Student: How does this 90-residue minibinder sit on its target, the flagellar P-ring protein of Agrobacterium fabrum?

Target: DTSRIKDIASLQAGRDNQLIGYGLVVGLQGTGDSLRSSPFTEQSMRAMLQNLGITTQGGQSNAKNIAAVMVTANLPPFASPGSRVDVTVSSLGDATSLRGGNLIMTSLSGADGQIYAVAQGALIVNGFSAQGDAATLTQGVTTSARVPNGAIIERELPSKFKDSVNLVLQLRNPDFSTAVRVADVVNAFARARYGDPIAEPRDSQEIAVQKPRVADLTRLMAEIENLTVETDTPAKVVINERTGTIVIGADVRISRVAVSYGTLTVQVTESPQVIQPAPFSRGQTAVQPQTDIMAMQEGSKVAIVEGPDLRTLVAGLNSIGLKADGIIAILQGIKSAGALQAELVLQ

Starting design: SEPEKEVEAFLKELDKIPEKDVLKAFKKFFKKLLKEFPEETRPFFKRMVQEELKILKQKPEDQARSMVKSFLYNLLKLLRFLPEEEKKNQ

Predicted starting complex, target first:
């Protein structure tokens, strides 16, 4: 049986990076900043607009038509030039409302002082803060705004930031064997495509993936997600407590685990099985894993049930007289420990 | 100018400050810097820092250094612009 990686794991990128800029909102009708508390004169505000690439014609710049704002955006890791991100705009002066305003071209800078994006566009005021701040009547929700898709990314992050940002594959069901198989499949793809492995299993749930510098993030994520990995058939275990019925839709395997219920302890272990060479072979001895399930009760040994599947476990538990509620409790314990590769449905 | 030099010096020292202490150090630095601005313009610069602090409180602590750096580089850009305009307005 094979499954796509997207069906058994989620692929997550690293962190966003904050970009900040300071700019102007124009087109306000009497709700903008006054000059009384501004560090700018009317002439200096006009010069600021000119340095941002905006030329105003005409005599008087009415200060209440303009507001000084702080502009922020989150830059996703591996964002490419030409893509767009949302922008948040906040008033810095004494403007009473940003409604109806337009953010003029504002450069957004990162932590290294370099410009990574340029923001501009019409503001949307009521869609973000008006409902979330009902507890304070004196706080002006109209002095914060958004510009959807208002920033265009101009530059990629430097390679040192890209190289340090890992992608993470997180298995839906922790399993060391599955984590290694996923890493191996991703690395086989990476060796063929990029010449080097890019994946390392960290534990039973996480596989670290380093994006090669030359790879496109979106393409890489799509290619990884569509790779196939050998898995057991996905199965459901449906349990009806009222009737005591347990329905197992396919071979459900159990990973190494120990679970206790009352005086009963269930232990799933693996023991190697030595396979001798056939007479026509070259004399190689193979070792094949074999899973043993042991159930022990209060100072007594109960039968070991051979085989790695859930059906065999349930049969063994029934044979020692365990009631349905005990079997259900053990199954839930195995699922909680991450050792059950199936969906557990209680009816 | 003097505020410009102080911001540049603080940017160099910022890399030496542990991420958890960046916010506290930034607040202390800006309090000192604010006294160097004309009294009538201080509310504007206070608002700039207040907005930055609101954003910082909503973000993971491991982003504090990068956000403070972005703020300070933009403040430097503004400060360099102001002295040039004062010369032109004479």
């Amino acid at each position: 049986d094979t499954s796509r990686i997207k069906d058994i794991a989620s692929l997550q990128a690293g962190r966003d990076n904050q970009l900040i800029g300071y700019g102007l909102v124009v087109g306000l009708q009497g709700t903008g900043d006054s000059l009384r508390s501004s560090p700018f004169t009317e002439q200096s505000m006009r010069a600021m607009l000119q340095n941002l690439g905006i030329t105003t014609q005409g005599g008087q710049s009415n200060a209440k038509n303009i507001a000084a704002v702080m502009v922020t955006a989150n830059l996703p890791p591996f964002a490419s030039p030409g893509s767009r991100v949302d922008v948040t705009v906040s008033s810095l002066g004494d403007a009473t409302s940003l409604r109806g305003g337009n953010l003029i071209m504002t450069s957004l800078s990162g932590a290294d002082g370099q410009i990574y994006a340029v923001a501009q566009g019409a503001l949307i005021v009521n869609g973000f803060s008006a409902q979330g701040d009902a507890a304070t009547l004196t706080q002006g929700v109209t002095t914060s705004a958004r510009v959807p898709n208002g920033a265009i990314i101009e530059r990629e992050l430097p390679s040192k930031f890209k190289d340090s940002v890992n992608l993470v594959l997180q298995l839906r069901n922790p399993d060391f064997s599955t984590a290694v198989r996923v890493a191996d499949v991703v690395n086989a793809f990476a060796r063929a495509r990029y010449g080097d492995p890019i994946a390392e299993p960290r534990d039973s749930q996480e596989i670290a993936v380093q994006k090669p510098r030359v790879a496109d993030l979106t393409r890489l994520m799509a290619e990884i997600e569509n790779l196939t990995v050998e898995t057991d058939t996905p199965a459901k275990v449906v349990i009806n407590e009222r009737t005591g019925t347990i329905v197992i839709g396919a071979d459900v395997r159990i990973s190494r685990v120990a679970v206790s219920y009352g005086t009963l302890t269930v232990q799933v272990t693996e023991s190697p099985q030595v396979i001798q060479p056939a007479p026509f072979s070259r004399g190689q001895t193979a070792v094949q894993p074999q899973t043993d399930i042991m159930a022990m009760q209060e100072g007594s040994k109960v039968a070991i049930v051979e085989g790695p599947d859930l059906r065999t476990l349930v049969a063994g538990l029934n044979s020692i007289g365990l009631k349905a509620d005990g079997i259900i409790a053990i199954l839930q314990g195995i699922k909680s420990a991450g050792a059950l590769q199936a969906e557990l449905v209680l009816q | 100018s003097e505020p410009e030099k102080e911001v540049e010096a603080f940017l160099k020292e910022l890399d030496k400050i542990p991420e958890k202490d960046v916010l506290k150090a930034f607040k202390k630095f800006f309090k000192k810097l604010l006294k160097e601005f004309p009294e009538e313009t201080r509310p504007f610069f206070k608002r700039m820092v207040q907005e930055e602090l609101k954003i910082l409180k909503q973000k993971p602590e491991d982003q504090a250094r990068s956000m403070v750096k972005s703020f300070l580089y933009n403040l430097l850009k503004l400060l360099r612009f102001l002295p040039e305009e004062e010369k032109k307005n004479q």

Tutor: Binder helices 3 and 4 cover target strands bearing I20, Y22 and M70, reaching the target's helical P39 and F40 and its loops around L92 and A111. Every structure and binding effect here comes from computation, not experiment.

Student: Would K59D/L78A/E85R be preferred over the starting design?

Tutor: No, it is predicted to bind worse, and has no reliable pose. Binder K59 hydrogen-bonds to target N74, and binder L78 rests on target F40. Shortening both may cost those contacts, though R85, replacing a glutamate that grazes target S44, could also matter.

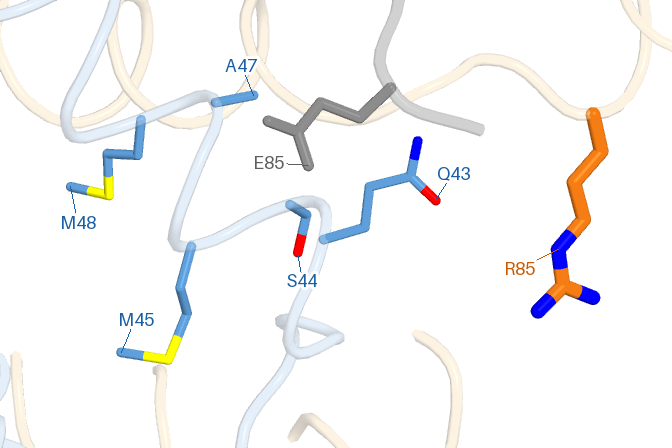
E85R near target Q43 and S44, overlaid on the earlier pose, with the old side chain gray, the new orange and target residues blue. These views use one predicted model apiece and draw its polar contacts as dashes; the discussion ignores those that don't recur across predictions.

Student: Which way does binding move with E51M/F81H/L82K/N89H?

Tutor: Downward, in the prediction, and the placement is uncertain. Binder E51 lies against target M70 and S90, while N89 skims target Q43. Binder F81 and L82 cover target M48 and F40, so making them polar plausibly weakens hydrophobic packing.

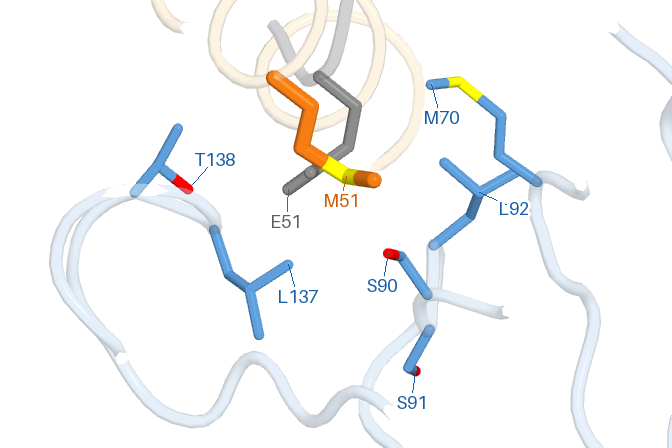
E51M beside target M70, S90 and L92.

Student: What happens with E40K/K69R?

Tutor: Predicted binding deteriorates, with no dependable pose. Binder E40 only brushes target S37, and K69 leans on target A111. These modest contacts don't explain the decline.

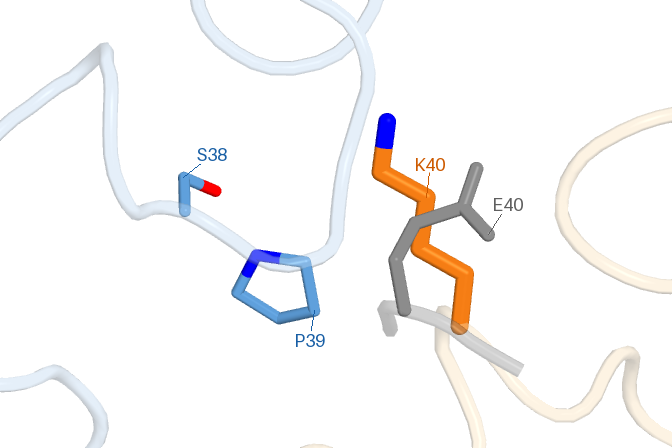
E40K beside target S38 and P39.

Student: Does E51I/S70A/L78M disrupt association?

Tutor: No, modelled association improves, making this the incumbent, our best so far. Binder I51 keeps target M70 and S90, probably suiting methionine better than a charged glutamate does. Binder A70 gives up serine's hydrogen bonds to the target's 109–111 backbone and nestles against G110. Binder M78 reaches target Y22 as well as F40. The credit can't be divided.

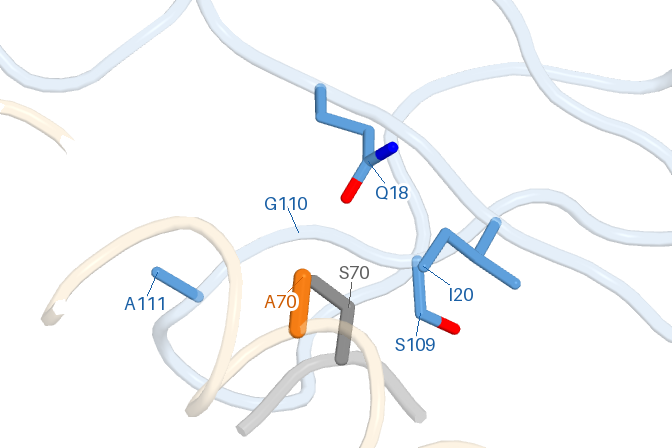
S70A among target I20, S109, G110 and A111.

Student: Any penalty from E40S/R47F?

Tutor: Yes, a large predicted one, without a trustworthy pose. Binder E40 hardly meets the target, but R47 lies along target L92 and hydrogen-bonds to the G93 backbone. A phenylalanine side chain can't make that bond, a likely cause.

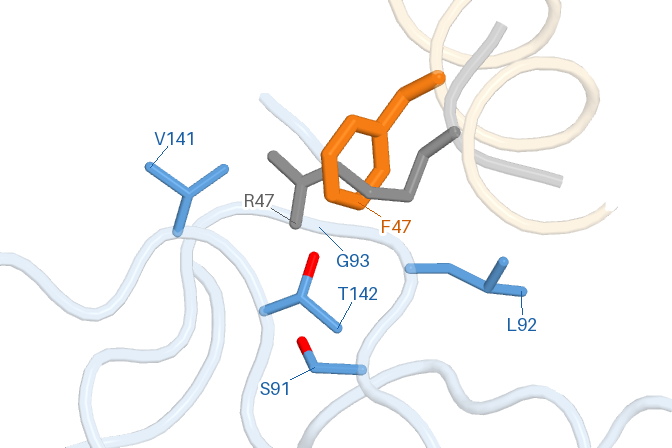
R47F beside target S91, L92 and G93.

Student: Would N74F/F81M hold on more firmly?

Tutor: Yes, by prediction, and it becomes the incumbent. Binder F74 trades a hydrogen bond to the target's I20 backbone for a spread across I20, G21, Y22 and M70, a largely nonpolar patch suited to a ring. Binder M81 touches less than the phenylalanine it replaces, so F74 seems the likelier contributor.

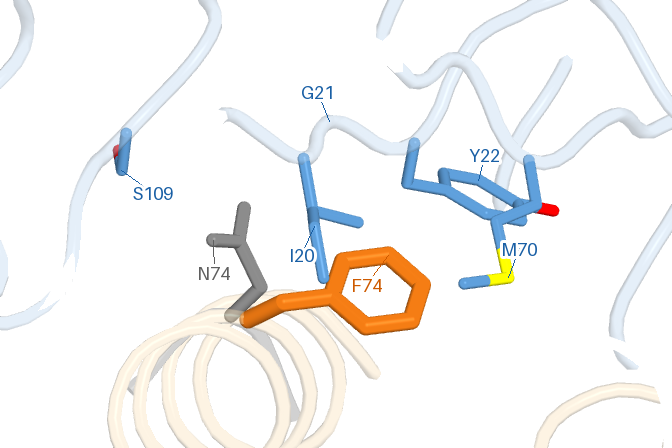
N74F over target I20, G21, Y22 and M70.

Student: Is T41Y/K69R preferable to the incumbent?

Tutor: Yes, it is expected to bind better and takes over. Binder Y41 covers target P39 and F40, where threonine reaches only F40; aromatic rings pack well on proline. Binder R69 retains target A111. K69R also appears in an earlier losing pair, so its partners or background seem to matter.

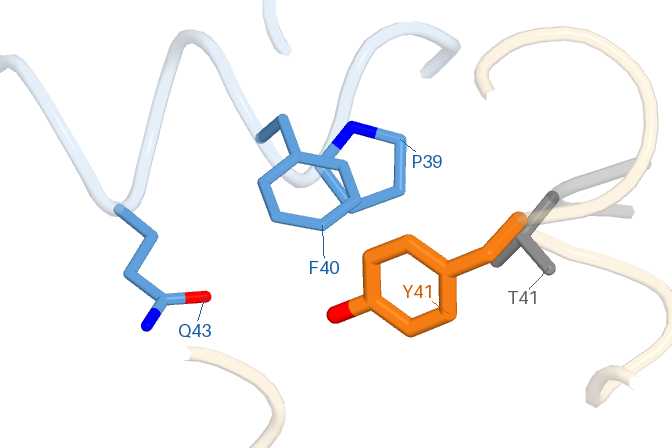
T41Y beside target P39, F40 and Q43.

Student: In which direction does F45R/R47E shift binding?

Tutor: Steeply downward in the model, with no settled pose. Binder F45 packs against target F40, and R47 now hydrogen-bonds to the target's S91 backbone. The pair puts charge by a hydrophobic ring and removes a hydrogen-bond donor; either could hurt.

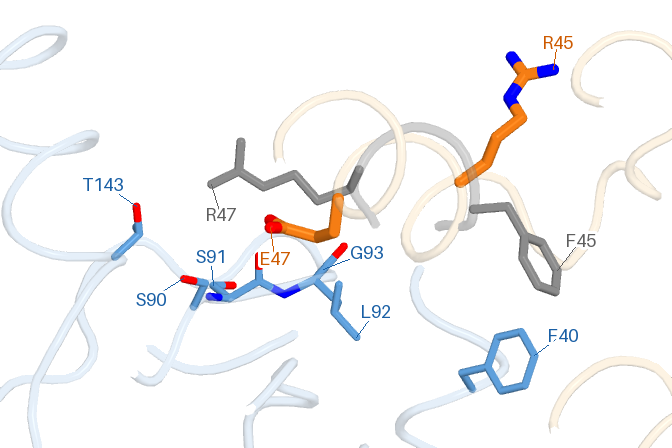
F45R/R47E near target F40, S91 and L92, overlaid on the earlier pose.

Student: What becomes of binding with F37L/Q63E?

Tutor: It is predicted to stay about level, so the incumbent stands. Binder position 37 makes no lasting target contact either way. Binder E63 rests against target R15 as glutamine does, with no evident reward for the opposite charges.

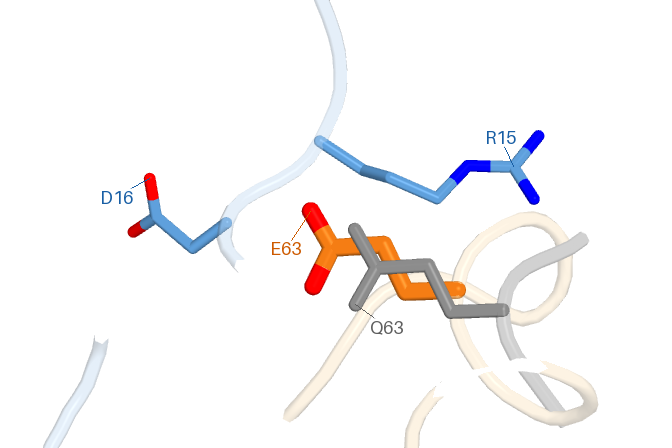
Q63E beside target R15 and D16.

Student: Is association disrupted by F44Y/A70K/Y73N/F74L?

Tutor: Yes, severely in the prediction, leaving no credible pose. Binder F44 meets target Y22, F40, A68 and L92; binder A70 sits against target G110 and A111; Y73 covers the target's 111–113 loop; and F74 spans the I20 patch. An added hydroxyl, a crowding lysine or two lost rings could each be responsible.

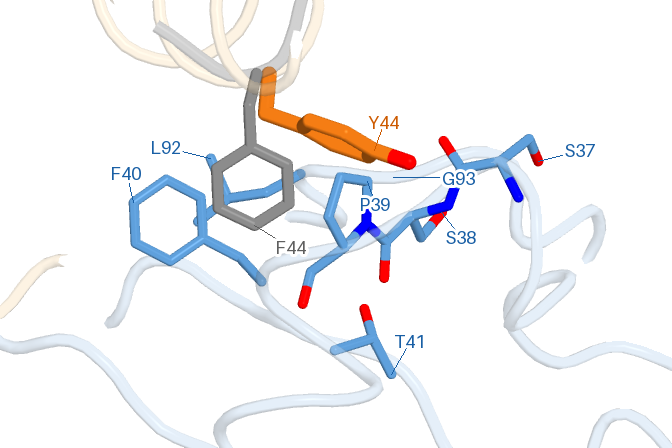
F44Y near target P39, F40 and L92, overlaid on the earlier pose.

Student: Is there a cost to I51K/E52Q/D62A?

Tutor: Yes, a heavy predicted cost, and the binder docks differently. Binder K51 leaves target M70 and S90 for L92 and the G93 backbone. Binder Q52 hydrogen-bonds to target Y22 instead of Q18, and position 62 loses its backbone bond to target R15. Charge at 51 may be unwelcome beside the target's methionine.

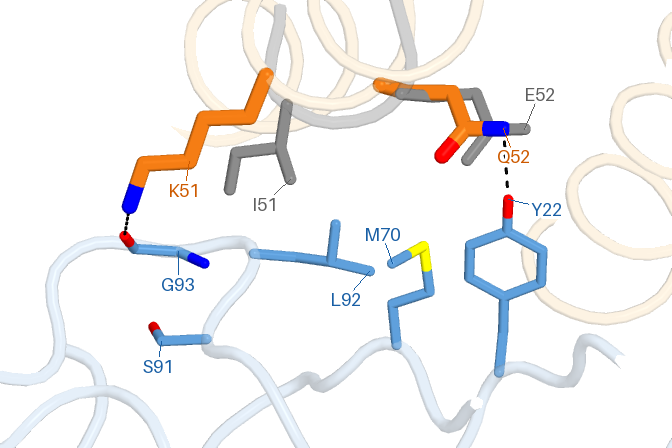
I51K/E52Q near target Y22, M70, L92 and G93, with the old binder overlaid on the new pose.

Student: Would Y41M/E52H give a firmer grip?

Tutor: No, a much weaker one is predicted. Binder M41 keeps target F40 but loses P39. Binder H52 drops the hydrogen bond to target Q18 and merely grazes I20 and M70. A new bond from binder K59 to target N74 apparently can't compensate.

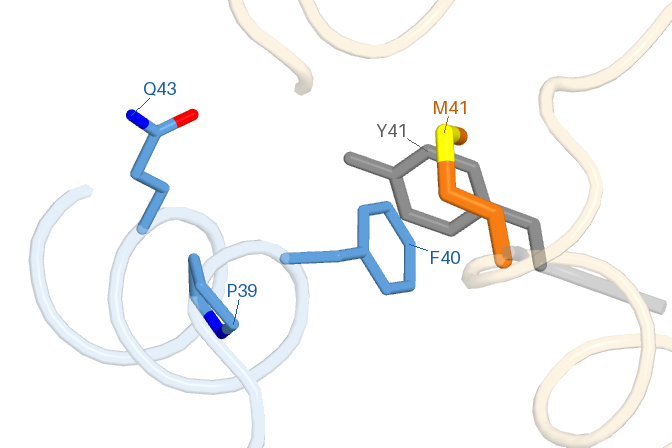
Y41M beside target P39, F40 and Q43.

Student: Would S66D/L82V displace the incumbent?

Tutor: No, their predicted binding is similar. Binder D66 exchanges a hydrogen bond to target N17 for contact with A111, while the smaller V82 still reaches target F40. Binder F44 leaves target Y22 and gains S38 and G93.

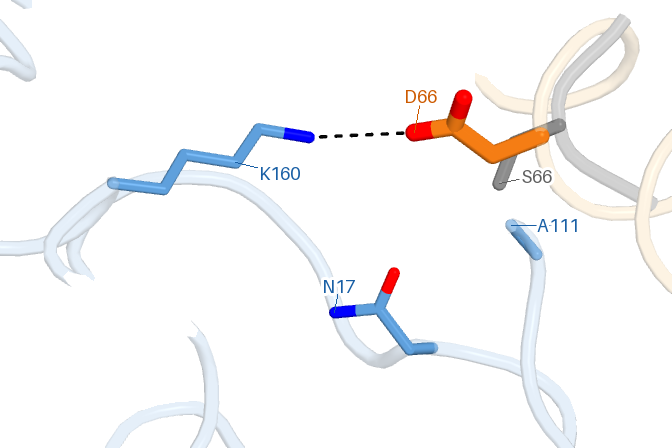
S66D near target N17 and A111.

Student: Where does E8K/L14I/E40K/L82V take binding?

Tutor: Upward, as computed, giving a new incumbent. Binder positions 8 and 14, in helix 1, stay off the target. Binder K40 gains target P39, V82 keeps F40, F44 shifts as with S66D/L82V, and R69 adds a hydrogen bond to the target's A111 backbone. K40 may help, but it also belongs to an earlier losing pair and is never tested alone.

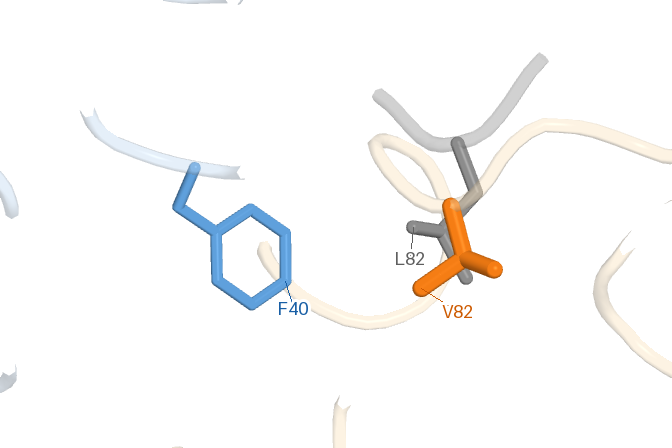
L82V beside target F40.

Student: How does binding respond to R65I/R69W?

Tutor: The prediction deteriorates sharply, and no pose is convincing. Binder R65 has no persistent target contact, but R69 both packs on and hydrogen-bonds to target A111. Rigid, bulky tryptophan may fit that loop poorly.

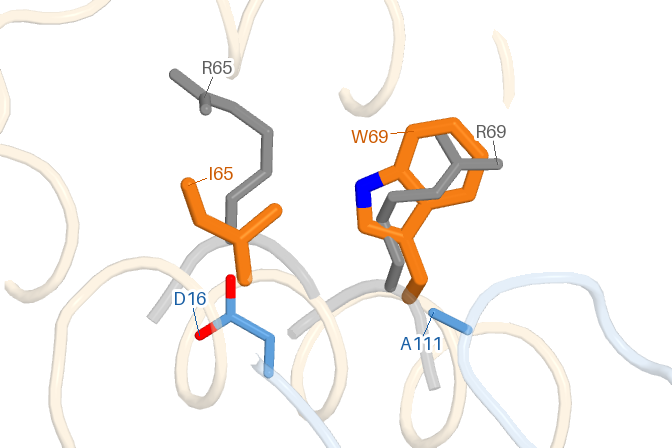
R65I/R69W near target D16 and A111, overlaid on the earlier pose.

Student: Does F45Y/M48L interfere with association?

Tutor: Yes, greatly, in the model. Binder Y45 moves from target F40 to P39, and L48 keeps target L92 but loses M70. Binder Y41 also slips off target F40, and K40 off P39. Small chemical changes seem enough to unsettle this cluster.

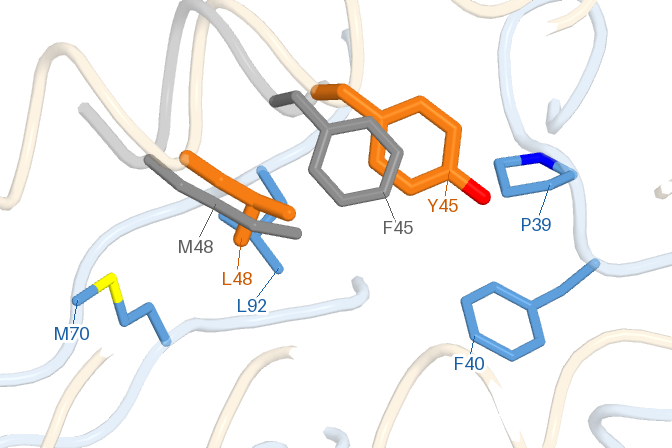
F45Y/M48L among target P39, F40, M70 and L92.

Student: Which design is best overall?

Tutor: The one accumulating E51I/S70A/L78M, N74F/F81M, T41Y/K69R and E8K/L14I/E40K/L82V. Its modelled interface is confident, and its predicted binding far exceeds the start's.

Final design: SEPEKEVKAFLKEIDKIPEKDVLKAFKKFFKKLLKEFPEKYRPFFKRMVQIELKILKQKPEDQARSMVRAFLYFLLKMLRMVPEEEKKNQ

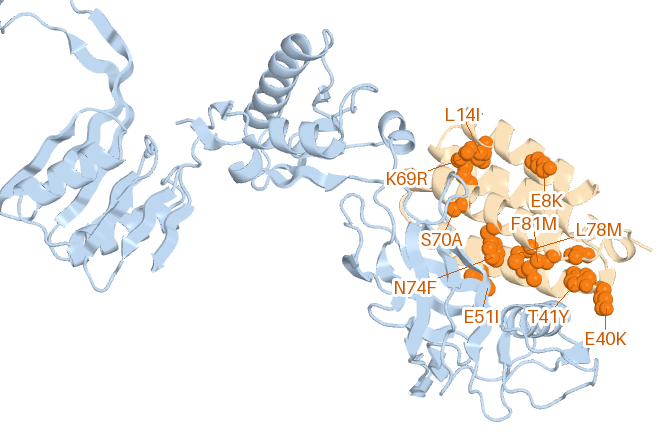
The final complex, with the target pale blue, the binder pale orange and side chains differing from the start as orange spheres.

Student: What does this target want from a binder?

Tutor: The predictions favor broad hydrophobic coverage. Binder Y41, F44 and F45 supply rings around target P39 and F40, supported by nonpolar M78, M81 and V82. Binder F71 and F74 cover the target's I20 and M70 patch, with M48 and I51 also meeting that methionine. Against the target's 110–113 loop, the favored pairing is small A70 with aromatic Y73.

Polar links accompany this packing: binder R47 and R69 to the target backbone at S91 and A111, and binder E52 to target Q18. The predictions argue against replacing those three, putting charge at binder 45, 51 or 70, or shrinking the rings at 41, 73 and 74. Since substitutions always come in groups, each single-position preference remains an inference.